# Antibody substitutions against a Kutzneria monooxygenase

The starting design is an antibody Fv, a heavy chain (HC) paired with a light chain (LC), seated on a mostly helical face of an antibiotic biosynthesis monooxygenase from Kutzneria. Structures and binding outcomes here are all computed predictions, not measurements.

Target: MIVVVAEILIHTGRQELFVAACRRNFEYVLKVPGCRSLRLVRGITDPACFRIVAEWENLESLTEGFFRSEEFARWREDVSDYYVDLPVVEWTVCVE

Starting design: VH: DVHLQESGPGLVKPSQSLSLTCYVTGYSITAEYKWTWIRQFPGNKLEWMGYISSTGNTRYNPSLKNRISITRDTSKNQFFLKLNSVTAEDTASYYCAASYIGYKSYKDYWGQGTTLTVSS VL: QIVLTQSPAIMSASPGEKVTLTCSASSTIFFFNIYWYQQKPGSSPKLWIYSANRLASGVPARFSGSGSGTSYSLTISSLEAEDGASYFCHQRYGYPRTFGGGTKLEIK

Predicted complex (target, then binder):
């Protein structure tokens, strides 16, 4: 099980647009083979900071399956104007 | 089927403004695309100039230093390029373009291009 | 901004040869967000490869794309006369979006 955490800082005034874009895309991304879960969380201490937390079956489904997919390309296109900076992405394995 | 076509003056004098129109048929410009201007210089170098998104947000190449404006008229399904204070270095072929990303489908649509010459 | 370098600017090859065109990025391109365009004289660029290794619709199977990070390539397994064109790499990861300078492939 691969856990992906993407940390994303969103411009003031664009945060609701970002959330709406994520909701539109989550339905399609959850159908990509190997996607086990997908969540959008918002910082309490910094509400401009969001995290996408996703569980993927294995590294191949994440990289060759998802990162190359039209679903990911569309999601990037929908949200890229809202970023302050490029997202910081961590790829992790479950240890428990 | 999405179709894009550029229209413009062909020739502009230095220090004037260039204005181009992209006519879009087969899809609404309010849909989820980035409606883009790209130019190609003599010698074939391509430059991404910027876009207007389906929600009206713009993003520009910093190299154009506030000379650029991209706007749209959703009632006419058209988007526009304005480039101020042109010089001979702005002589290029100008393209409008958009990418379609659908289920198992990734397509680009480009206009045929229009040549613009900046000459005294 | 991310600079894409394609060398050489002009390459010649004969029909039947294997040809590899390269694209080097000044910083890492994440998520395979690299694209290749084919352009013939008098025509607009056409999307040829997307997501670094996926062929656009109608592109012959002799074409392939590869790479990750800062190094990408387009390969033609057996060159045909109709493959003579300019090929440009393009990145959509960073802003401004940028193109490589292109490689003109000439058929001998």
């Amino acid at each position: 099980m691969i856990v992906v955490v993407a940390e994303i800082l969103i411009h003031t005034g664009r945060q609701e647009l970002f959330v709406a874009a994520c909701r539109r895309n989550f339905e399609y991304v959850l159908k990509v083979p190997g996607c086990r879960s997908l969540r959008l969380v918002r910082g309490i201490t910094d509400p401009a900071c969001f995290r996408i937390v996703a569980e993927w079956e294995n590294l191949e489904s994440l990289t060759e399956g998802f990162f190359r997919s039209e679903e990911f390309a569309r999601w990037r296109e929908d949200v890229s104007d809202y970023y302050v900076d490029l997202p910081v992405v961590e790829w992790t394995v479950c240890v428990e | 089927d999405v179709h894009l076509q550029e229209s413009g003056p062909g020739l502009v004098k230095p220090s004037q403004s260039l204005s181009l129109t992209c006519y879009v048929t087969g899809y609404s410009i309010t849909a989820e695309y980035k409606w883009t201007w790209i130019r190609q210089f003599p010698g074939n170098k391509l430059e991404w100039m910027g876009y207007i998104s389906s929600t009206g947000n713009t993003r520009y190449n910093p190299s154009l230093k506030n000379r650029i404006s991209i706007t749209r008229d959703t009632s006419k399904n058209q988007f526009f390029l304005k480039l101020n204070s042109v010089t001979a270095e702005d002589t290029a072929s100008y393209y409008c373009a958009a990418s379609y990303i659908g289920y198992k489908s990734y397509k680009d649509y480009w206009g045929q291009g229009t040549t613009l010459t900046v000459s005294s | 901004q991310i600079v894409l370098t394609q060398s050489p600017a002009i390459m010649s090859a004969s029909p039947g040869e294997k040809v590899t065109l390269t694209c080097s990025a000044s910083s890492t391109i994440f998520f395979f967000n690299i694209y290749w365009y084919q352009q013939k004289p008098g025509s607009s660029p056409k999307l040829w490869i997307y997501s670094a290794n996926r062929l656009a619709s109608g592109v012959p199977a002799r074409f392939s794309g590869s790479g990750s990070g800062t190094s990408y390539s387009l390969t033609i397994s057996s060159l045909e006369a109709e493959d003579g064109a300019s090929y440009f790499c393009h990145q959509r990861y960073g802003y401004p979006r940028t193109f490589g300078g292109g490689t003109k492939l000439e058929i001998k």

Numbering is sequential along each chain, and binder residues carry HC or LC. HC Lys34, HC Tyr51, HC Arg59 and LC Arg97 meet the target's acidic Glu77 and Asp81. HC Ile101 rests on Glu70, Ala73 and Arg74. LC Phe31 and LC Phe32 cover Phe67, while CDR-L2 gathers around Arg68.

Each round is compared with the baseline, the best design so far.

## Round 1: LC Tyr50 to Lys, LC Arg54 to Asp

What follows from changing charges in and beside CDR-L2?

Prediction: Binding is weaker. LC Tyr50 hydrogen-bonds to Glu70, and LC Arg54 bridges to Glu70 while holding Arg68. Neither replacement keeps a steady contact, and aspartate is probably a poor neighbour for acidic Glu70.

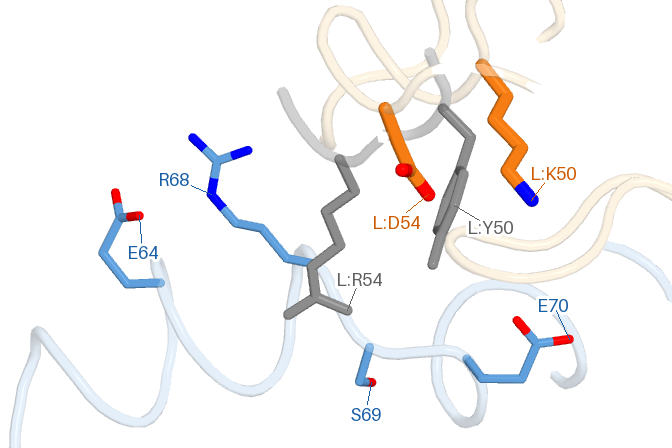
LC Tyr50 to Lys and LC Arg54 to Asp near Arg68 and Glu70, with old side chains gray, new ones orange and target residues blue. Each close-up shows one of several predicted models, with close polar atoms joined by dashes; the text counts only contacts that most of the models share.

## Round 2: LC Ala52 to Gln, LC Arg97 to Phe

How do these CDR-L2 and CDR-L3 substitutions fare?

Prediction: The variant is far less likely to bind, by the model, and has no reliable pose. Phenylalanine cannot reproduce LC Arg97's salt bridge to Glu77, and glutamine adds bulk near Arg68. Either could be responsible.

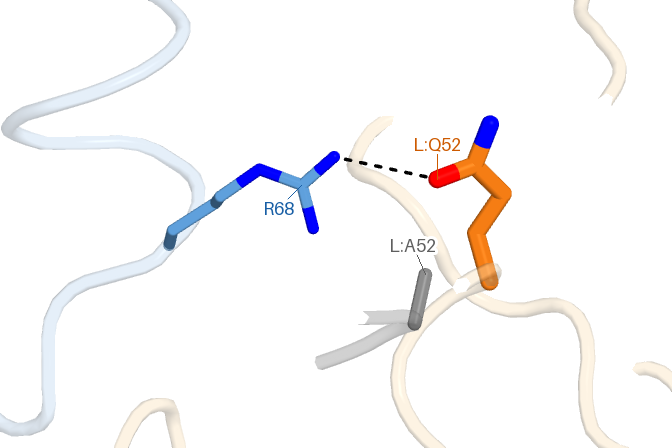
LC Ala52 to Gln beside target Arg68.

## Round 3: LC Phe32 to Gln, LC Ser51 to Gly, LC Tyr93 to Glu

What if all three light-chain loops change?

Prediction: Binding is much weaker, with no dependable placement. In the baseline, LC Phe32 lies against Phe67 and Arg68, LC Ser51 hydrogen-bonds to Arg68, and LC Tyr93 grazes Leu86. Stripping two partners from Arg68 may explain the drop.

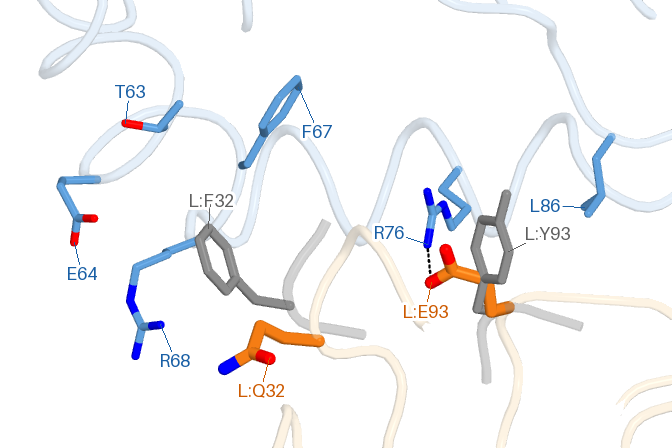
LC Phe32 to Gln and LC Tyr93 to Glu, with Phe67, Arg68 and Leu86.

## Round 4: HC Ile101 to Leu, HC Tyr103 to Arg, LC Tyr93 to Phe

How does reworking both CDR3 loops compare?

Prediction: It scores below the baseline, and its pose is uncertain. Leucine branches differently from HC Ile101 and might fit the helix around Ala73 less well. The two tyrosines only brush Glu71 and Leu86.

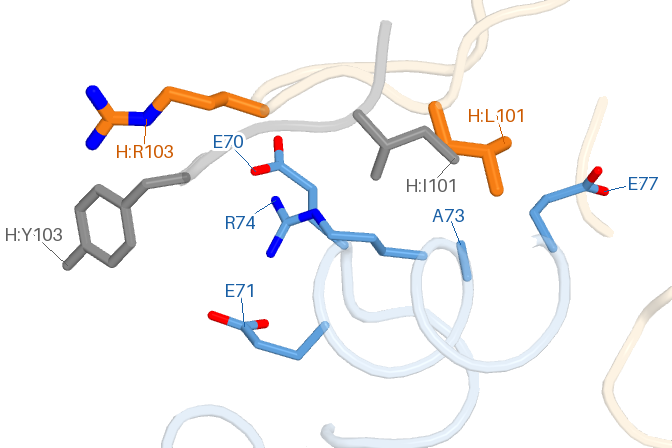
HC Ile101 to Leu and HC Tyr103 to Arg, with Glu71, Ala73 and Arg74.

## Round 5: HC Ser53 to Asn, LC Phe31 to Tyr, LC Arg54 to Lys

What do three conservative substitutions do?

Prediction: Together they are predicted to strengthen binding, and all carry forward. HC Ser53 hardly reaches Asp81, whereas the longer asparagine hydrogen-bonds to Asp81 and Tyr82. LC Tyr31 keeps the ring contacts with Phe67 and Phe72 and adds Arg76. LC Lys54 retains only the bond to Arg68's backbone. The added contacts plausibly outweigh the losses, though no substitution is tested alone.

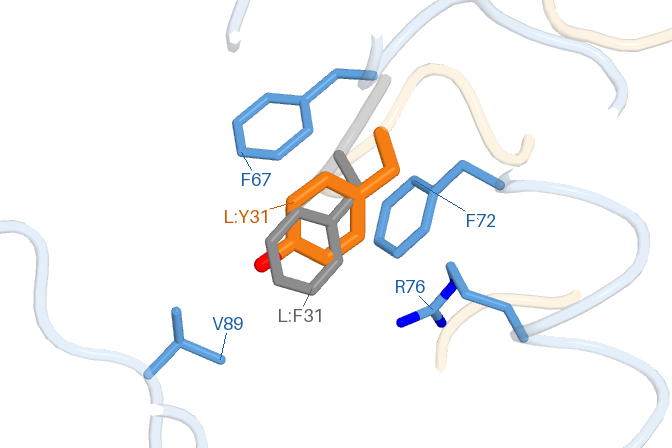
LC Phe31 to Tyr among Phe67, Phe72 and Arg76.

## Round 6: LC Phe32 to Glu, LC Arg92 to His

What happens with an acid in CDR-L1 and histidine in CDR-L3?

Prediction: The variant is expected to be a weaker binder. LC Glu32 forms a salt bridge with Arg68 but gives up the ring's packing on Phe67 and Arg68, perhaps a poor exchange on an exposed surface. LC His92 loses a marginal contact with Glu77.

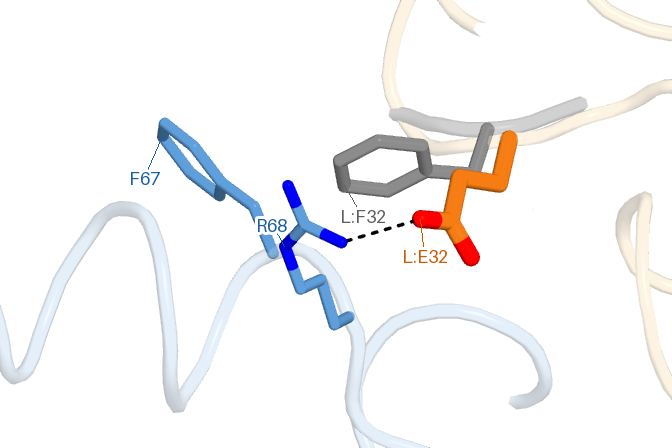
LC Phe32 to Glu beside Phe67 and Arg68.

## Round 7: LC Tyr31 to Ile, LC Phe32 to Tyr, LC Tyr95 to Asn

What comes of changing three aromatic residues?

Prediction: Binding is weaker. The pose moves, and LC Tyr32 lies on Ser69 and Glu70 instead of Phe67 and Arg68. LC Ile31 leaves the Phe67 and Phe72 patch, and LC Asn95 loses Ser80 and Tyr83. The smaller side chains may cover too little surface.

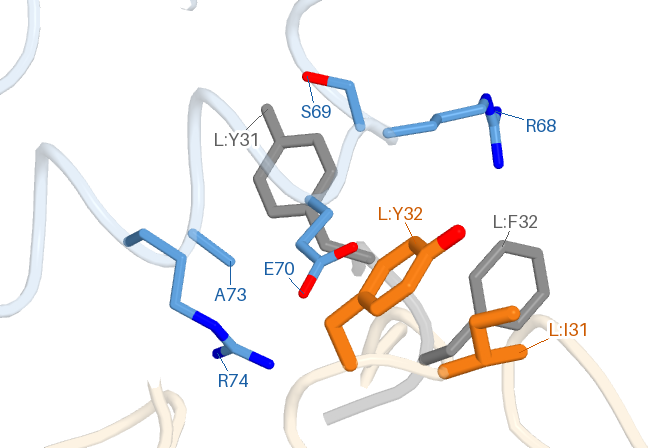
LC Tyr31 to Ile and LC Phe32 to Tyr near Ser69 and Glu70, with the old binder laid onto the new pose.

## Round 8: HC Glu32 to Ala, LC Tyr93 to Phe

What is the effect of trimming two side chains?

Prediction: This design scores above the baseline and replaces it, keeping both substitutions. HC Glu32 bridges to Arg24 and Arg74 but also sits near acidic Asp78. Alanine sacrifices the bridges and may help by removing that repulsion. LC Phe93 touches Leu86 more lightly than tyrosine does. Elsewhere, HC Ile101 and LC Tyr50 gain packing on Glu70, and HC Arg59 regains its bridge to Asp81, while HC Asn53 loses its bond to Tyr82.

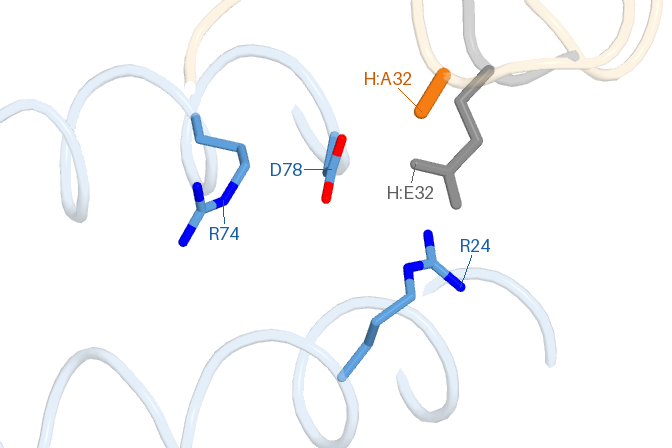
HC Glu32 to Ala, with Arg24, Arg74 and Asp78.

## Round 9: LC Phe32 to Asp, LC Tyr35 to Ala

How does CDR-L1 respond to two smaller residues?

Prediction: The pair is predicted to weaken binding. As with glutamate, LC Asp32 trades aromatic packing for a salt bridge to Arg68. LC Ala35 loses a faint contact with Arg76. The binder also repositions, and HC Ile101 leaves Glu70 and Ala73.

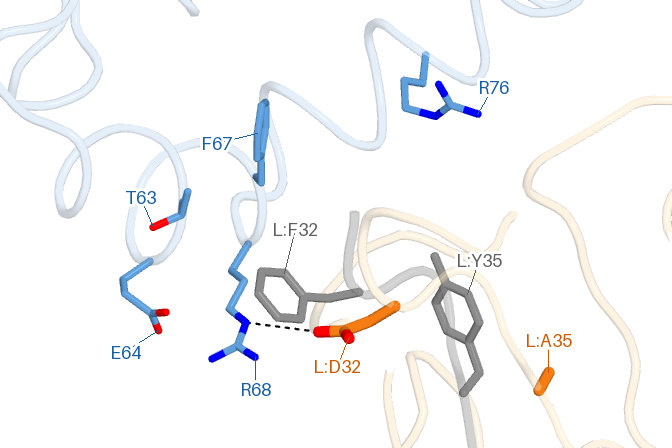
LC Phe32 to Asp and LC Tyr35 to Ala, with Phe67, Arg68 and Arg76.

## Round 10: HC Tyr103 to His, HC Ser105 to Asp, LC Ser51 to Arg

What do new charges in CDR-H3 and CDR-L2 bring?

Prediction: The variant is less likely to bind, by the model. LC Arg51 reaches Ala73 and bridges to Glu70, but serine's hydrogen bonds to Arg68 disappear, as does LC Tyr50's bond to Glu70. Both HC positions remain peripheral, although HC Asp105 brings a like charge near Glu70.

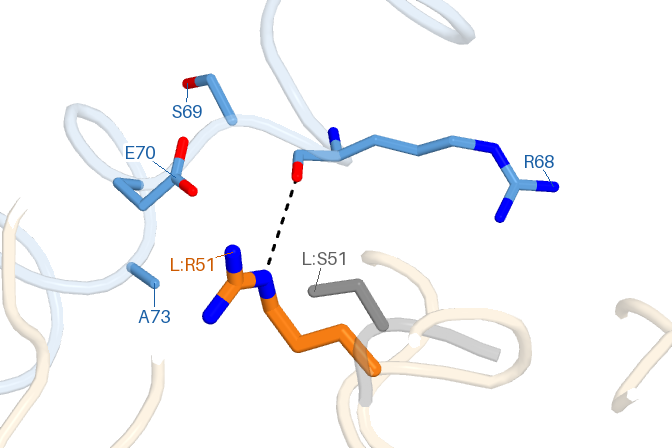
LC Ser51 to Arg, with Arg68, Glu70 and Ala73.

## Round 11: HC Ala32 to Lys, HC Lys104 to His, LC Ser51 to Tyr

Where does this combination rank?

Prediction: It scores below the baseline. The pose changes, and LC Tyr51 meets Ala73 instead of Arg68, suggesting again that a long side chain cannot stand in for serine. HC His104 bonds to Glu70 through its backbone, while HC Lys32 finds no lasting partner.

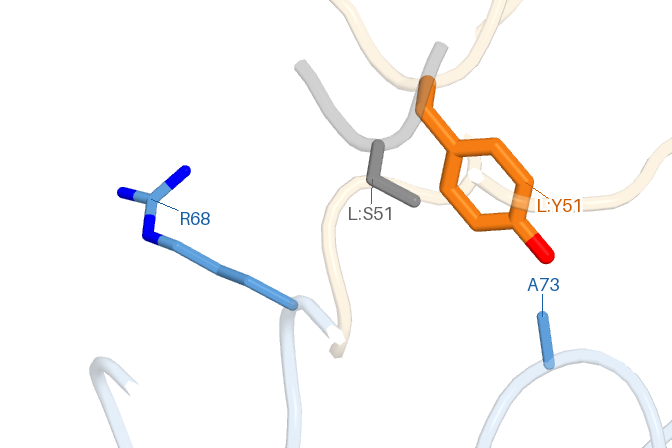
LC Ser51 to Tyr, with Arg68 and Ala73.

## Round 12: HC Ile101 to Lys, LC Asn53 to Trp, LC Tyr95 to Thr

What if three loops each take a different kind of side chain?

Prediction: Binding is far weaker, and no trustworthy pose emerges. Lysine puts a charge where HC Ile101 packs along the helix, and tryptophan replaces a compact hydrogen-bond partner of Arg68. Either seems likelier to matter than LC Tyr95, which only skims Ser80 in this baseline.

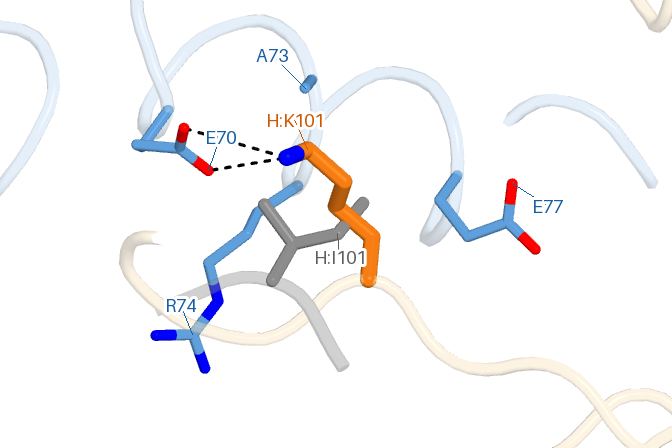
HC Ile101 to Lys, with Glu70, Ala73, Arg74 and Glu77.

## Round 13: LC Asn33 to Ser, LC Tyr95 to Asp, LC Arg97 to Thr

How do shorter polar residues perform?

Prediction: This is expected to be a much weaker binder. LC Ser33 turns a light touch on Arg76 into a hydrogen bond, but LC Asp95 and LC Thr97 make no stable contact. Losing the bridge to Glu77 is a likely cost, echoing round 2.

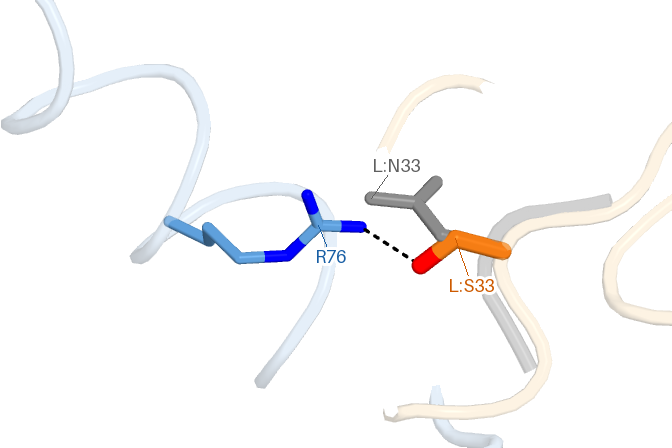
LC Asn33 to Ser beside target Arg76.

## Round 14: HC Tyr51 to His, LC Lys54 to Pro, LC Phe93 to Trp

What do three new rings do?

Prediction: They are predicted to weaken binding greatly. HC His51 preserves tyrosine's contacts with Asp81, and LC Trp93 settles against Leu86. Proline, however, loses everything LC Lys54 provides in this baseline: contacts with Arg68 and a salt bridge to Glu70. That makes it the leading suspect.

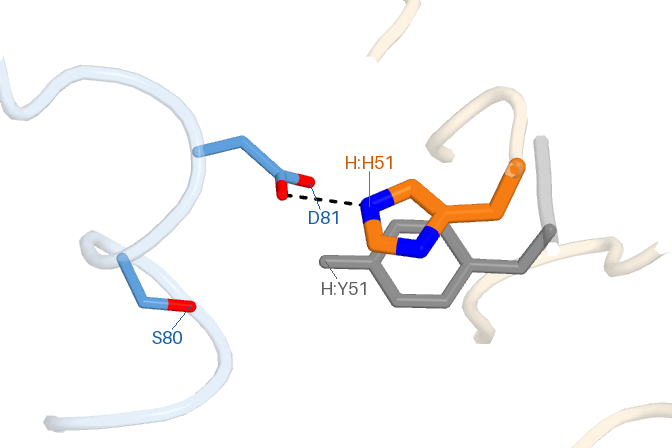
HC Tyr51 to His beside Ser80 and Asp81.

## Round 15: LC Ala52 to Glu, LC Arg97 to Tyr

How does a different pair fare at the round 2 positions?

Prediction: Binding is much weaker, and the model cannot place the binder with confidence. Tyrosine lacks the positive charge that pairs with Glu77. LC Ala52, near Arg68, changes too, so the effects cannot be separated.

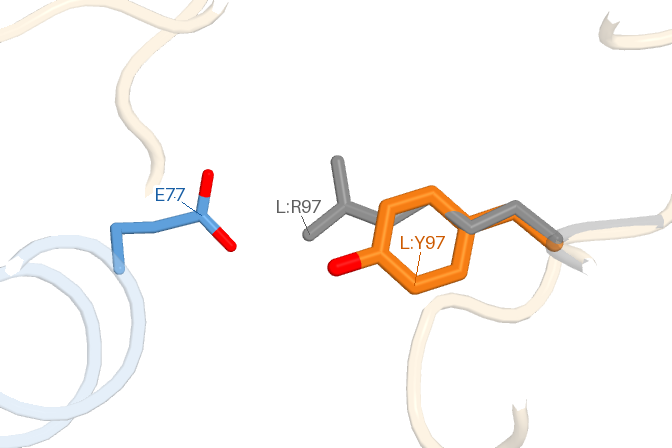
LC Arg97 to Tyr near Glu77, with the variant laid onto the baseline's pose.

## Round 16: HC Ala32 to Glu, HC Ile101 to Arg, LC Tyr31 to Phe

What if two starting residues return alongside a CDR-H3 arginine?

Prediction: The variant scores far below the baseline. HC Arg101 bridges to Glu70 and Glu77, and HC Glu32 recovers its bridges along with its closeness to Asp78. LC Phe31 loses Arg76, and hydrogen bonds to Ser80, Glu70 and Arg68 vanish elsewhere. The extra salt bridges apparently fail to compensate.

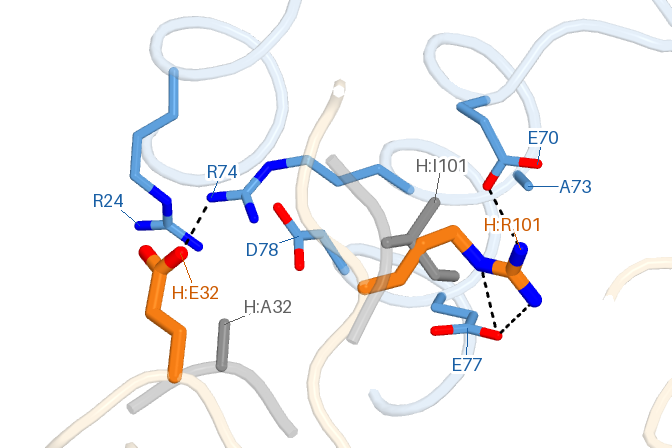
HC Ile101 to Arg and HC Ala32 to Glu, with Arg24, Glu70, Glu77 and Asp78.

## Round 17: HC Tyr106 to Asp, LC Tyr50 to Phe, LC Asn53 to Tyr

What results from moving aromatic and polar groups around?

Prediction: The design is far less likely to bind, by the model, with no settled pose. LC Phe50 lacks the hydroxyl that bonds to Glu70, and LC Tyr53 may crowd Arg68. HC Asp106 replaces a ring at the edge of Ala73.

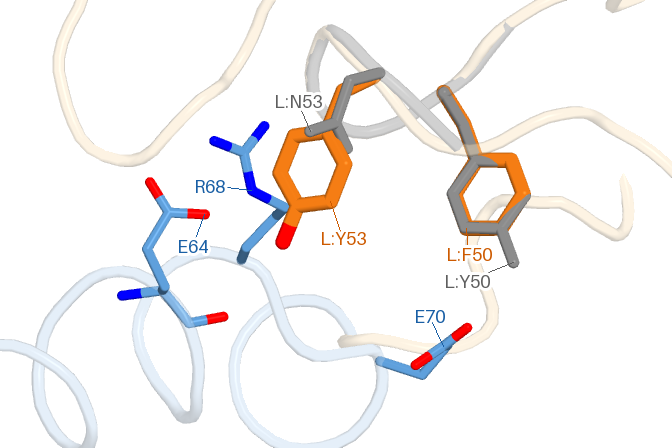
LC Tyr50 to Phe and LC Asn53 to Tyr near Arg68 and Glu70, with the variant laid onto the baseline's pose.

## Round 18: HC Tyr106 to Pro, LC Tyr31 to Phe, LC Phe93 to Tyr

How does a CDR-H3 proline combine with two reversions?

Prediction: Binding is far weaker, and the pose is unresolved. Both LC residues occur in the starting design, so proline may be distorting CDR-H3. HC Tyr106's slight contact with Ala73 does not explain the drop.

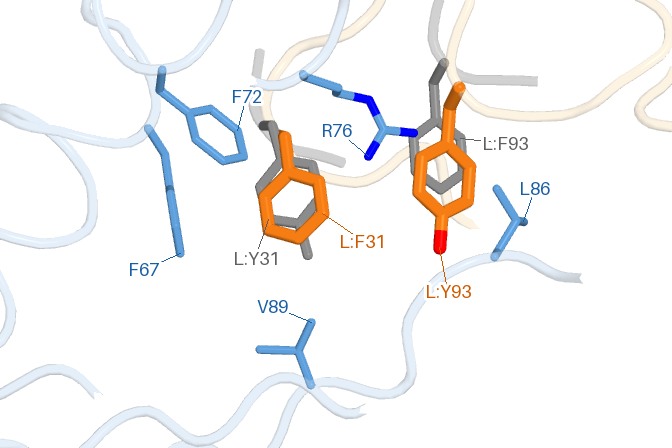
LC Tyr31 to Phe and LC Phe93 to Tyr, with Phe67, Phe72, Arg76 and Leu86.

## The resulting design

The best design comes from round 8. It carries HC Glu32 to Ala, HC Ser53 to Asn, LC Phe31 to Tyr, LC Arg54 to Lys and LC Tyr93 to Phe. Its predicted binding is far stronger than the starting design's, and its interface is modelled with confidence.

Final design: VH: DVHLQESGPGLVKPSQSLSLTCYVTGYSITAAYKWTWIRQFPGNKLEWMGYINSTGNTRYNPSLKNRISITRDTSKNQFFLKLNSVTAEDTASYYCAASYIGYKSYKDYWGQGTTLTVSS VL: QIVLTQSPAIMSASPGEKVTLTCSASSTIFYFNIYWYQQKPGSSPKLWIYSANKLASGVPARFSGSGSGTSYSLTISSLEAEDGASYFCHQRFGYPRTFGGGTKLEIK

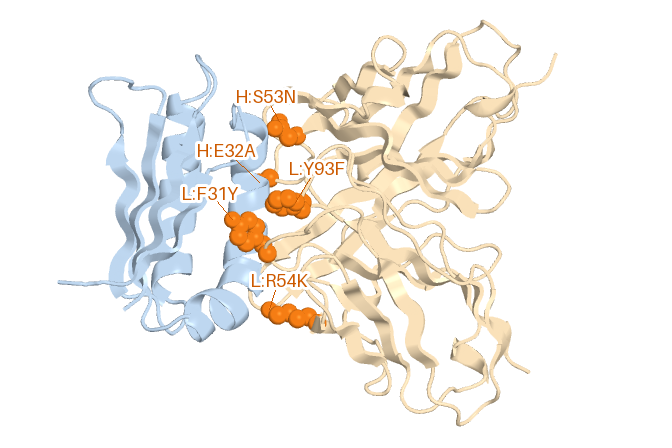
The whole final complex, with the target pale blue, the binder pale orange and changed side chains as orange spheres.

## What this target wants

Every round combines substitutions, so these preferences are inferences. The predictions favor positive charges and hydrogen-bond donors facing Glu77 and Asp81: HC Lys34, HC Tyr51, HC Asn53, HC Arg59 and LC Arg97. They favor aromatic rings at LC 31 and LC 32 over Phe67, and nonpolar HC Ile101 against the helix around Ala73. Arg68 is best met by compact polar LC Ser51 and LC Asn53, and Glu70 by LC Tyr50's hydroxyl and a basic residue at LC 54. Near Asp78, a small neutral residue suits HC 32.

The predictions argue against trading packing for salt bridges at LC 32 or HC 101, enlarging LC 51 or LC 53, removing the charge at LC 97, and placing proline at LC 54 or HC 106.